# A nanobody against a bacterial thioesterase domain

The target is a bacterial thioesterase domain-containing protein. Its site combines a largely helical stretch near the N-terminus with a hydrophobic helical patch and the loop and strands beside it.

Target sequence: MDTVSAAGLDDEGTALFHRTMPFTERLGIEVLRHSRELVVARLAHDASLCTLGGALHGGVLMSLADSAAAVCAFLNLPEGAQGTTTIESKTNFLRPVRGGHATASARPLHAGGRVIVVETEVRDDEGHLVAKVSQSQAVLRA

Starting nanobody: QVQLQESGGGLVQPGGSLRLSCAASGFTIGEYGMYWVRQAPEKGLEWVSTILRSGDRTYYKDSVKGRFTVSRDNAKNTLYLQMNSLKPEDAAQYYCATPPYAFMRRSDYRGQGTQVTVSS

Predicted starting complex, target first:
Amino acid sequence: MDTVSAAGLDDEGTALFHRTMPFTERLGIEVLRHSRELVVARLAHDASLCTLGGALHGGVLMSLADSAAAVCAFLNLPEGAQGTTTIESKTNFLRPVRGGHATASARPLHAGGRVIVVETEVRDDEGHLVAKVSQSQAVLRA
Amino acid sequence: QVQLQESGGGLVQPGGSLRLSCAASGFTIGEYGMYWVRQAPEKGLEWVSTILRSGDRTYYKDSVKGRFTVSRDNAKNTLYLQMNSLKPEDAAQYYCATPPYAFMRRSDYRGQGTQVTVSS
């Protein structure tokens, strides 16, 4: 209830991202929702994050998706697990982002005892799919 | 070994103030983000406030904004939570916590907690 009052921002989720992944604070990533089923995070278009032609750098989109997927995987850890680490992340870039925000929506595709696979869609403010990301996370045990 | 020890809880009347302290040992608090959580009877853990590694960025649960202030003193290796204008719904066991040093680990370090009771 309280997290919905201000423009739909998820302050607890944003604090989680920034305190566990300082790079996400540097990129200005904001969280809209965090749960086992769905993690939604976005960042604003900014000239300092772009290629020469004014589109958001592909690495920025990769970083947004990686961060959302890492938290999604963390929230899906099986009982007794200590953490996650990324094995692989593959991104298909489909459309440039030249303004507004890029928004990543990460969902678990598979949550096993040893591997969690997260699928993330990145969309622009008009709802166009700008990138599709598949990321595999190893489950770390004691 | 990492240890966190909370203190400063107690009984106050509504509208009163308390300052919680969290003394850390086994690591340097200035190198990590730190946060406060609380647990009331019949409720799960509820995030209250976070202070980032830089110390310049703080976050608060909406219901405590303007009333609570998180801070730290790196020389004393101590985290604080100043709680003003306390309400009955703030009564809980308060814990300080830090993320583990490794990326995306479940085992955040947390102290034993300190009890805050608000009663008329």

All structures and binding outcomes here are computed predictions, not laboratory measurements. Numbering runs sequentially along each chain and follows no antibody scheme. Each round makes one or more swaps in the current lead, the best binder so far.

## Target Q82 and the stretch around R19

Round 1. Binder R105, in CDR3, rests against target Q82. What happens to binding in the R105Q variant?

Result: It is predicted to go down, and the starting design remains the lead. The variant has no reliable placement on the target, so its contacts are unknown. Arginine's reach or charge may matter here.

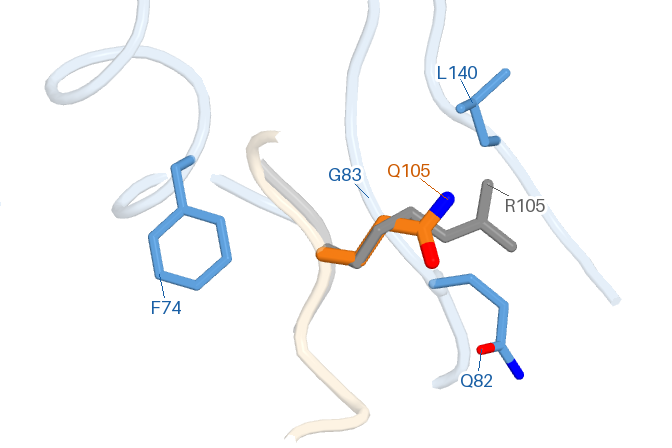
R105Q near target F74, Q82, G83 and L140, with the old side chain gray, the new one orange and target residues blue. Each close-up shows one of several predicted models, with close polar atoms joined by dashes; the text goes by what most predictions agree on, which may be fewer bonds.

Round 2. Binder Y35, in CDR1, lies against target R19, while Y59, in CDR2, covers target T14 and A15 and hydrogen-bonds to H18. How does the variant with Y35T and Y59S stack up against the current lead on binding?

Result: Behind it in the prediction, with no dependable pose. Small side chains probably cannot cover the helix as the rings do, though neither swap can be singled out.

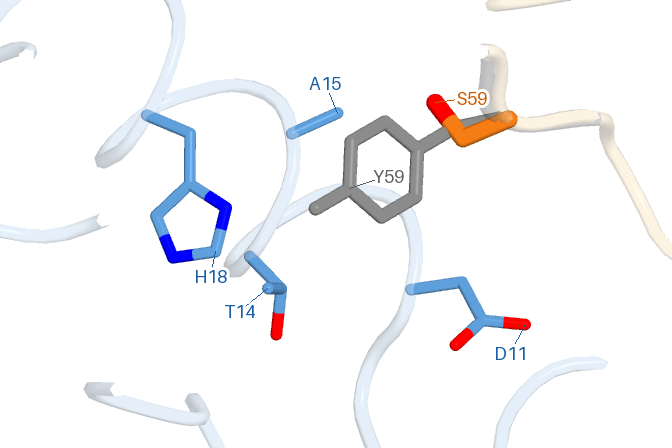
Y59S, overlaid on the earlier pose, with target D11, T14, A15 and H18.

Round 3. Binder T50, in CDR2, touches target A15 and hydrogen-bonds to R19. Does T50I leave the nanobody binding better or worse than the current lead?

Result: Worse, as modelled, and its position is uncertain. Isoleucine has no hydroxyl to accept a hydrogen bond from arginine, a plausible reason for the loss.

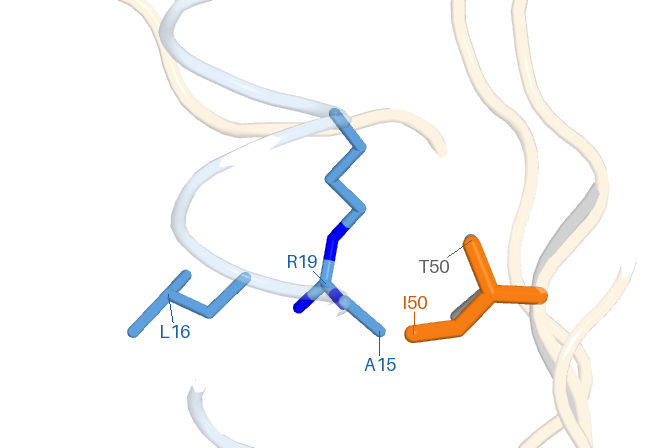
T50I, overlaid on the earlier pose, with target A15, L16 and R19.

Round 4. Binder R57, in CDR2, only grazes target E25. Is binding lower or higher after R57L?

Result: Lower, by prediction, with no clear docking. Opposite charges attract even without close packing, so leucine may give up a useful pull toward the glutamate.

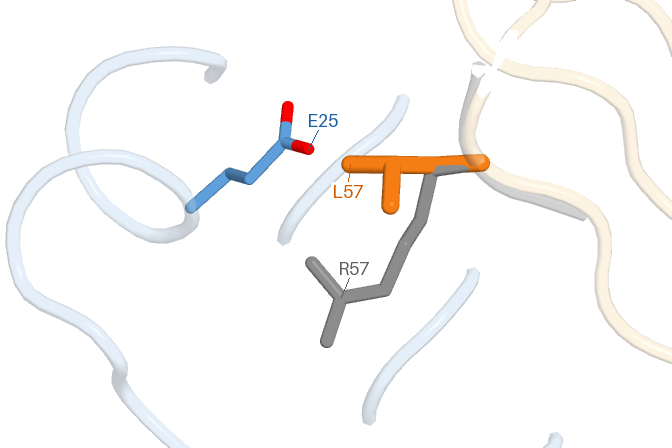
R57L, overlaid on the earlier pose, with target E25.

Round 5. The ring of binder Y35 sits against target R19. What happens to binding in the Y35H variant?

Result: Predicted binding falls, and the pose is unresolved. Histidine, like threonine earlier, is smaller than tyrosine, suggesting that the arginine favors a broad ring beside it.

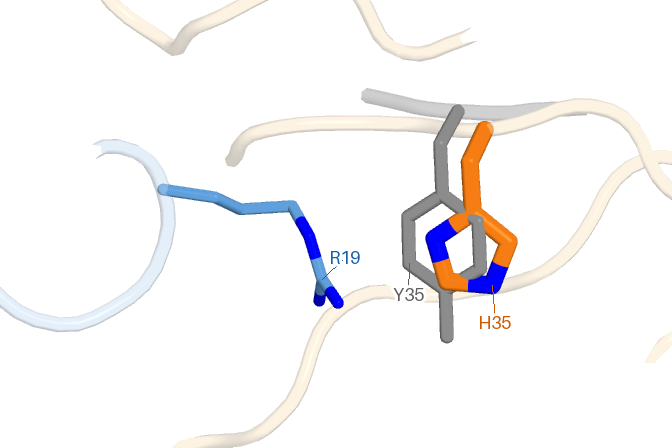
Y35H with target R19.

Round 6. Binder L52, in CDR2, nestles among target H18, R19 and E25, and F103, in CDR3, touches target M21. How does the variant with L52R and F103W compare with the current lead?

Result: Behind it on computed binding, without a trustworthy pose. The new arginine may repel target R19, or tryptophan may be too bulky. The pair cannot separate these effects.

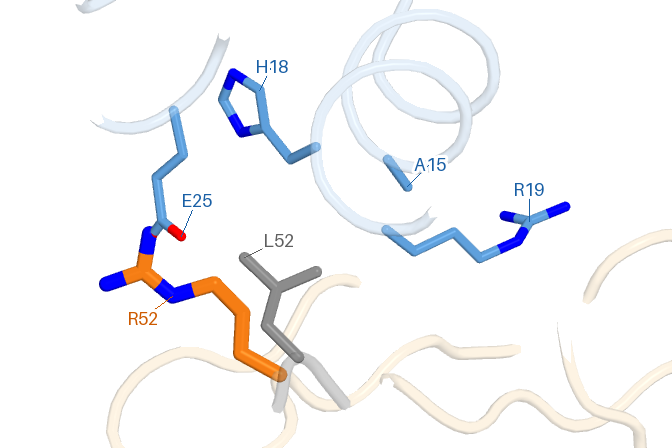
L52R, overlaid on the earlier pose, with target A15, H18, R19 and E25.

Round 7. Binder R57 brushes target E25, and binder R105 leans on target Q82. Do R57H and R105T together leave binding better or worse?

Result: Worse, the prediction says, and no contacts can be assigned. Replacing either arginine alone also loses ground, so both changes may contribute.

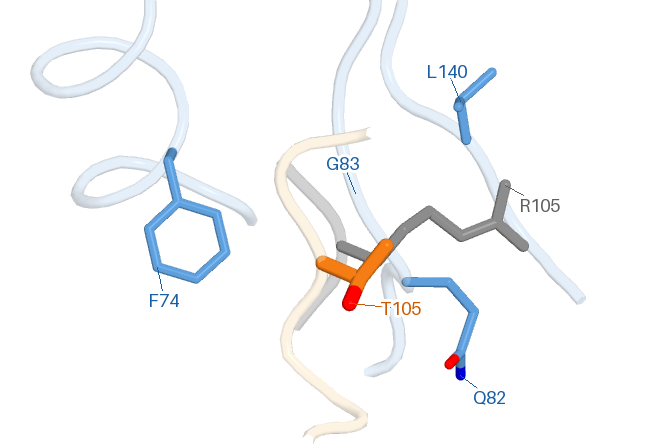
R105T with target F74, Q82, G83 and L140.

## The target's hydrophobic patch and R19

Round 8. Binder M104, in CDR3, lies on target A70, V71 and F74. Is binding lower or higher after M104Q?

Result: Lower, as computed, with no settled placement. Glutamine is similar in length, but its polar amide is probably costly to bury against nonpolar side chains.

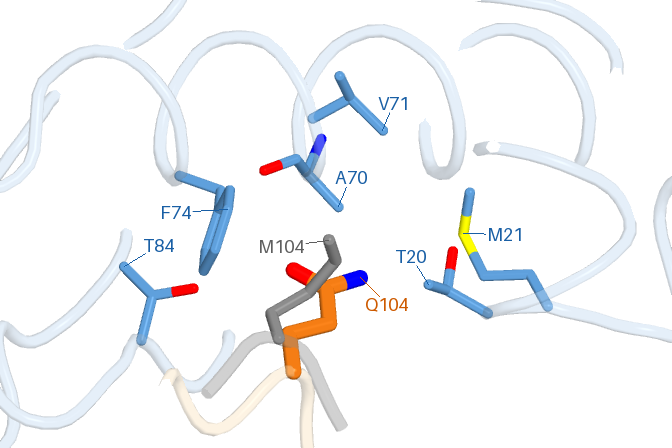
M104Q with target T20, M21, A70, V71, F74 and T84.

Round 9. Binder G33, in CDR1, scarcely reaches target R19. What happens to binding in the G33A variant?

Result: It is predicted to go up, and this variant becomes the current lead. A33 now packs against target R19. Its methyl group likely fills a small gap and may also make the loop less flexible.

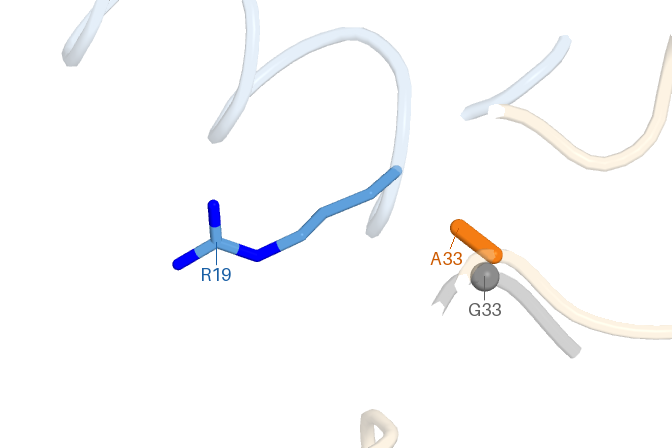
G33A with target R19.

Round 10. With G33A in place, binder M104 touches target A70 and F74 and shares a backbone hydrogen bond with T84. How does M104Q stack up against this lead?

Result: Behind it on predicted binding, again with an uncertain pose. Glutamine has the same backbone groups, so side-chain polarity remains the likelier problem.

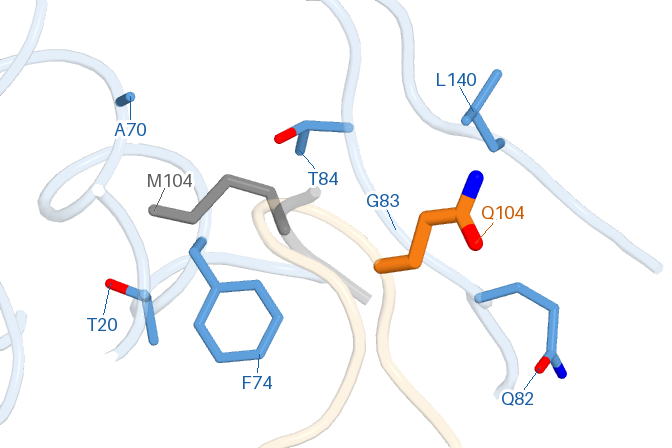
M104Q with target T20, A70, F74, Q82, G83, T84 and L140.

## CDR2 and the rim of the site

Round 11. Binder R53, in CDR2, has no consistent contact with the target. Does R53Q leave binding better or worse?

Result: Far worse in the prediction, with no reliable docking. The contacts do not explain this drop.

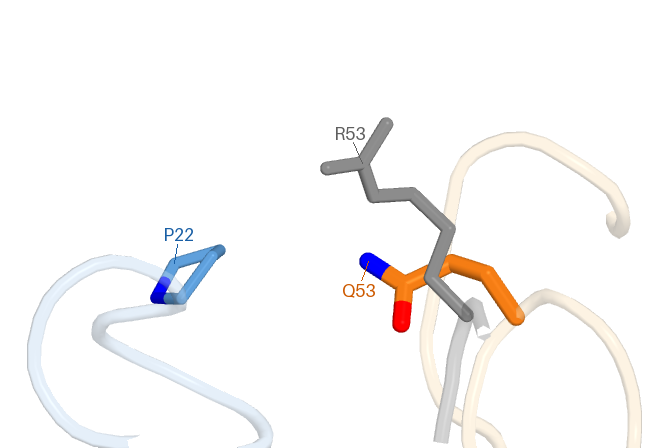
R53Q, overlaid on the earlier pose, with target P22.

Round 12. Binder Y59 covers target T14 and A15 and hydrogen-bonds to H18. Is binding lower or higher after Y59F?

Result: Much lower, as modelled, and the pose is in doubt. Only the hydroxyl is removed, which suggests that its bond to target H18 matters and a ring alone is not enough.

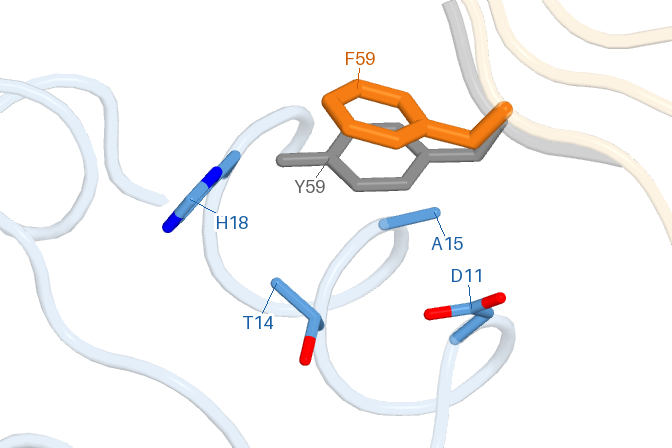
Y59F, overlaid on the earlier pose, with target D11, T14, A15 and H18.

Round 13. Binder L52 fits against target H18, R19 and E25. What happens to binding in the L52Y variant?

Result: It is expected to fall sharply, and no clear placement emerges. Tyrosine, like the arginine tried earlier, is larger than leucine and may crowd this spot.

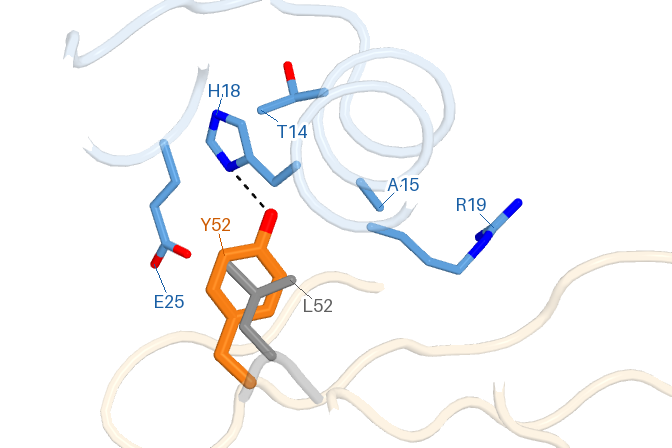
L52Y with target T14, A15, H18, R19 and E25.

Round 14. Binder G30, in CDR1, makes no lasting target contact, while S54, in CDR2, hydrogen-bonds to target E25. How does the variant with G30S and S54D compare with the current lead?

Result: Far behind on predicted binding, with its contacts unresolved. Aspartate replaces a hydrogen-bond donor with a negative charge beside glutamate, so repulsion is plausible, although G30S may contribute.

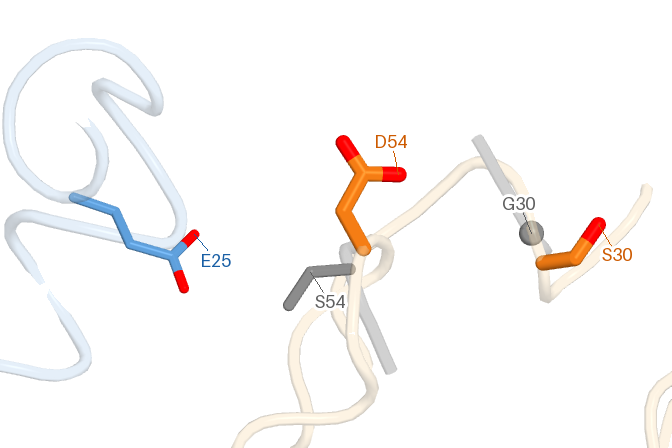
S54D and G30S with target E25.

## CDR3 and its neighboring loops

Round 15. Binder R106, in CDR3, lies on target F74 and L77, hydrogen-bonds to the backbone of P78 and A81, and pairs backbones with Q82. Binder Y59 holds target T14, A15 and H18. Do Y59F and R106K leave binding better or worse?

Result: Far worse, by prediction, with no dependable pose. Y59F alone gives a large loss, so this says little about the lysine.

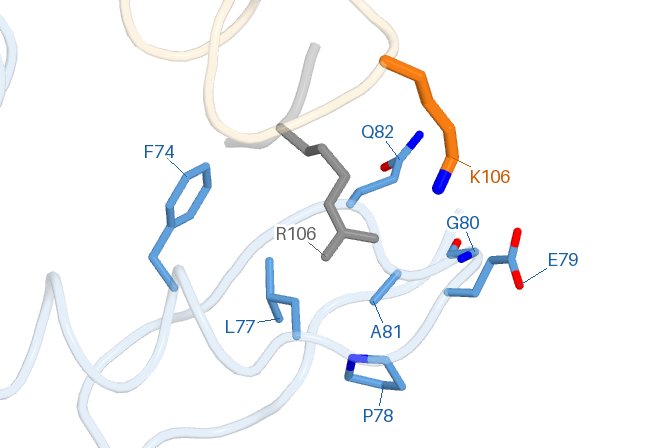
R106K, overlaid on the earlier pose, with target F74 and L77 through Q82.

Round 16. Binder R53 has no steady partner, while binder M104 meets target A70, F74 and the T84 backbone. Is binding lower or higher after R53W and M104I?

Result: Much lower, as computed, and the placement is unclear. Losing R53 may be enough, as in round 11, though branched isoleucine could also fit poorly where flexible methionine sits.

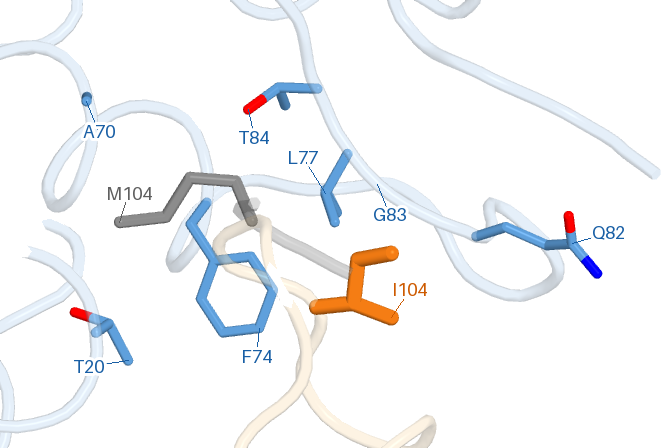
M104I, overlaid on the earlier pose, with target T20, A70, F74, L77, Q82, G83 and T84.

Round 17. Binder I29, in CDR1, has no regular contact with the target. What happens to binding in the I29F variant?

Result: Predicted binding goes up, and I29F joins G33A in the current lead. F29 has no steady target partner either, so the contacts do not explain the gain. The ring might support CDR1 from within the nanobody.

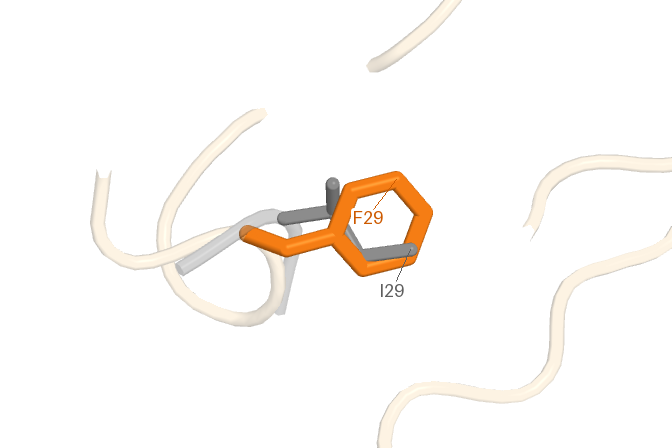
I29F, with no target residue close enough to be drawn.

Round 18. In CDR3, binder P100 has no consistent target contact. Binder R106 rests on target F74 and L77 and hydrogen-bonds to the backbone of L77, P78, A81 and Q82. How does the variant with P100R and R106N stack up against the current lead?

Result: Far ahead on predicted binding, and both swaps are kept. Neither new residue steadily touches the target, but their neighbors change partners. Binder F103 leaves target T20 and gains V71, F74 and a backbone hydrogen bond with T84. Binder M104 leaves target A70 and V71 and lies against Q82, while binder R105 holds the contacts that R106 had.

CDR3 appears to slide along by one residue, seating an aromatic ring on the hydrophobic patch while keeping an arginine against the target loop. Neither swap is tested alone, so the credit belongs to the pair.

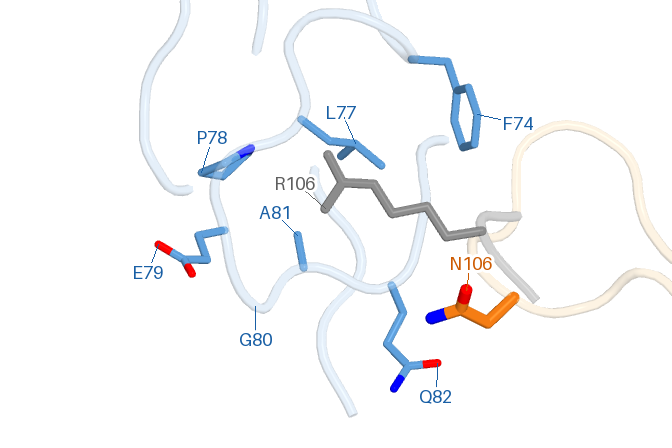
R106N with target F74 and L77 through Q82.

## The whole interface

The best design overall carries I29F, G33A, P100R and R106N. It is predicted to bind far better than the start, and its interface is modelled with confidence.

Final nanobody: QVQLQESGGGLVQPGGSLRLSCAASGFTFGEYAMYWVRQAPEKGLEWVSTILRSGDRTYYKDSVKGRFTVSRDNAKNTLYLQMNSLKPEDAAQYYCATPRYAFMRNSDYRGQGTQVTVSS

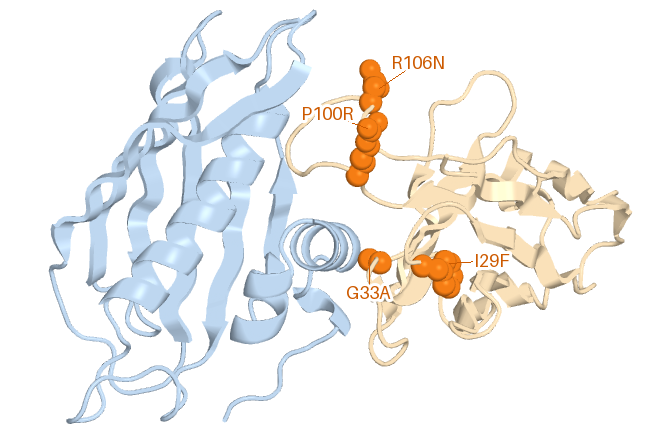
The whole final complex, with the target pale blue, the binder pale orange and side chains that differ from the start as orange spheres.

## What this target wants from a binder

The predictions favor a close fit around target R19, built from binder A33, Y35, T50, L52 and P99. That means a methyl group at 33, a broad ring at 35, a hydrogen-bonding hydroxyl at 50 and a medium-sized nonpolar side chain at 52. Binder position 59 favors tyrosine, with its ring on target T14 and A15 and its hydroxyl available to H18. In the framework, binder W47 contacts target D11, E12 and A15, and binder K65 forms a salt bridge with target D11, which also has the like-charged binder D62 nearby. These framework positions are untested.

In CDR3, the predictions favor phenylalanine at 103 against target M21, A70, V71 and F74, and arginine at 105 bonding to the backbone of target L77, P78 and A81. Backbone pairing with target Q82 and T84 completes the grip. Binder residues without steady contacts count too: F29, R53 and the R100 and N106 pair are all favored.

The predictions argue against removing the hydroxyls at binder 50 and 59, shrinking 35, enlarging 52 or replacing the arginines at 53, 57 and 105. They also disfavor glutamine at 104 while it faces the hydrophobic patch and, less certainly, a negative charge beside target E25.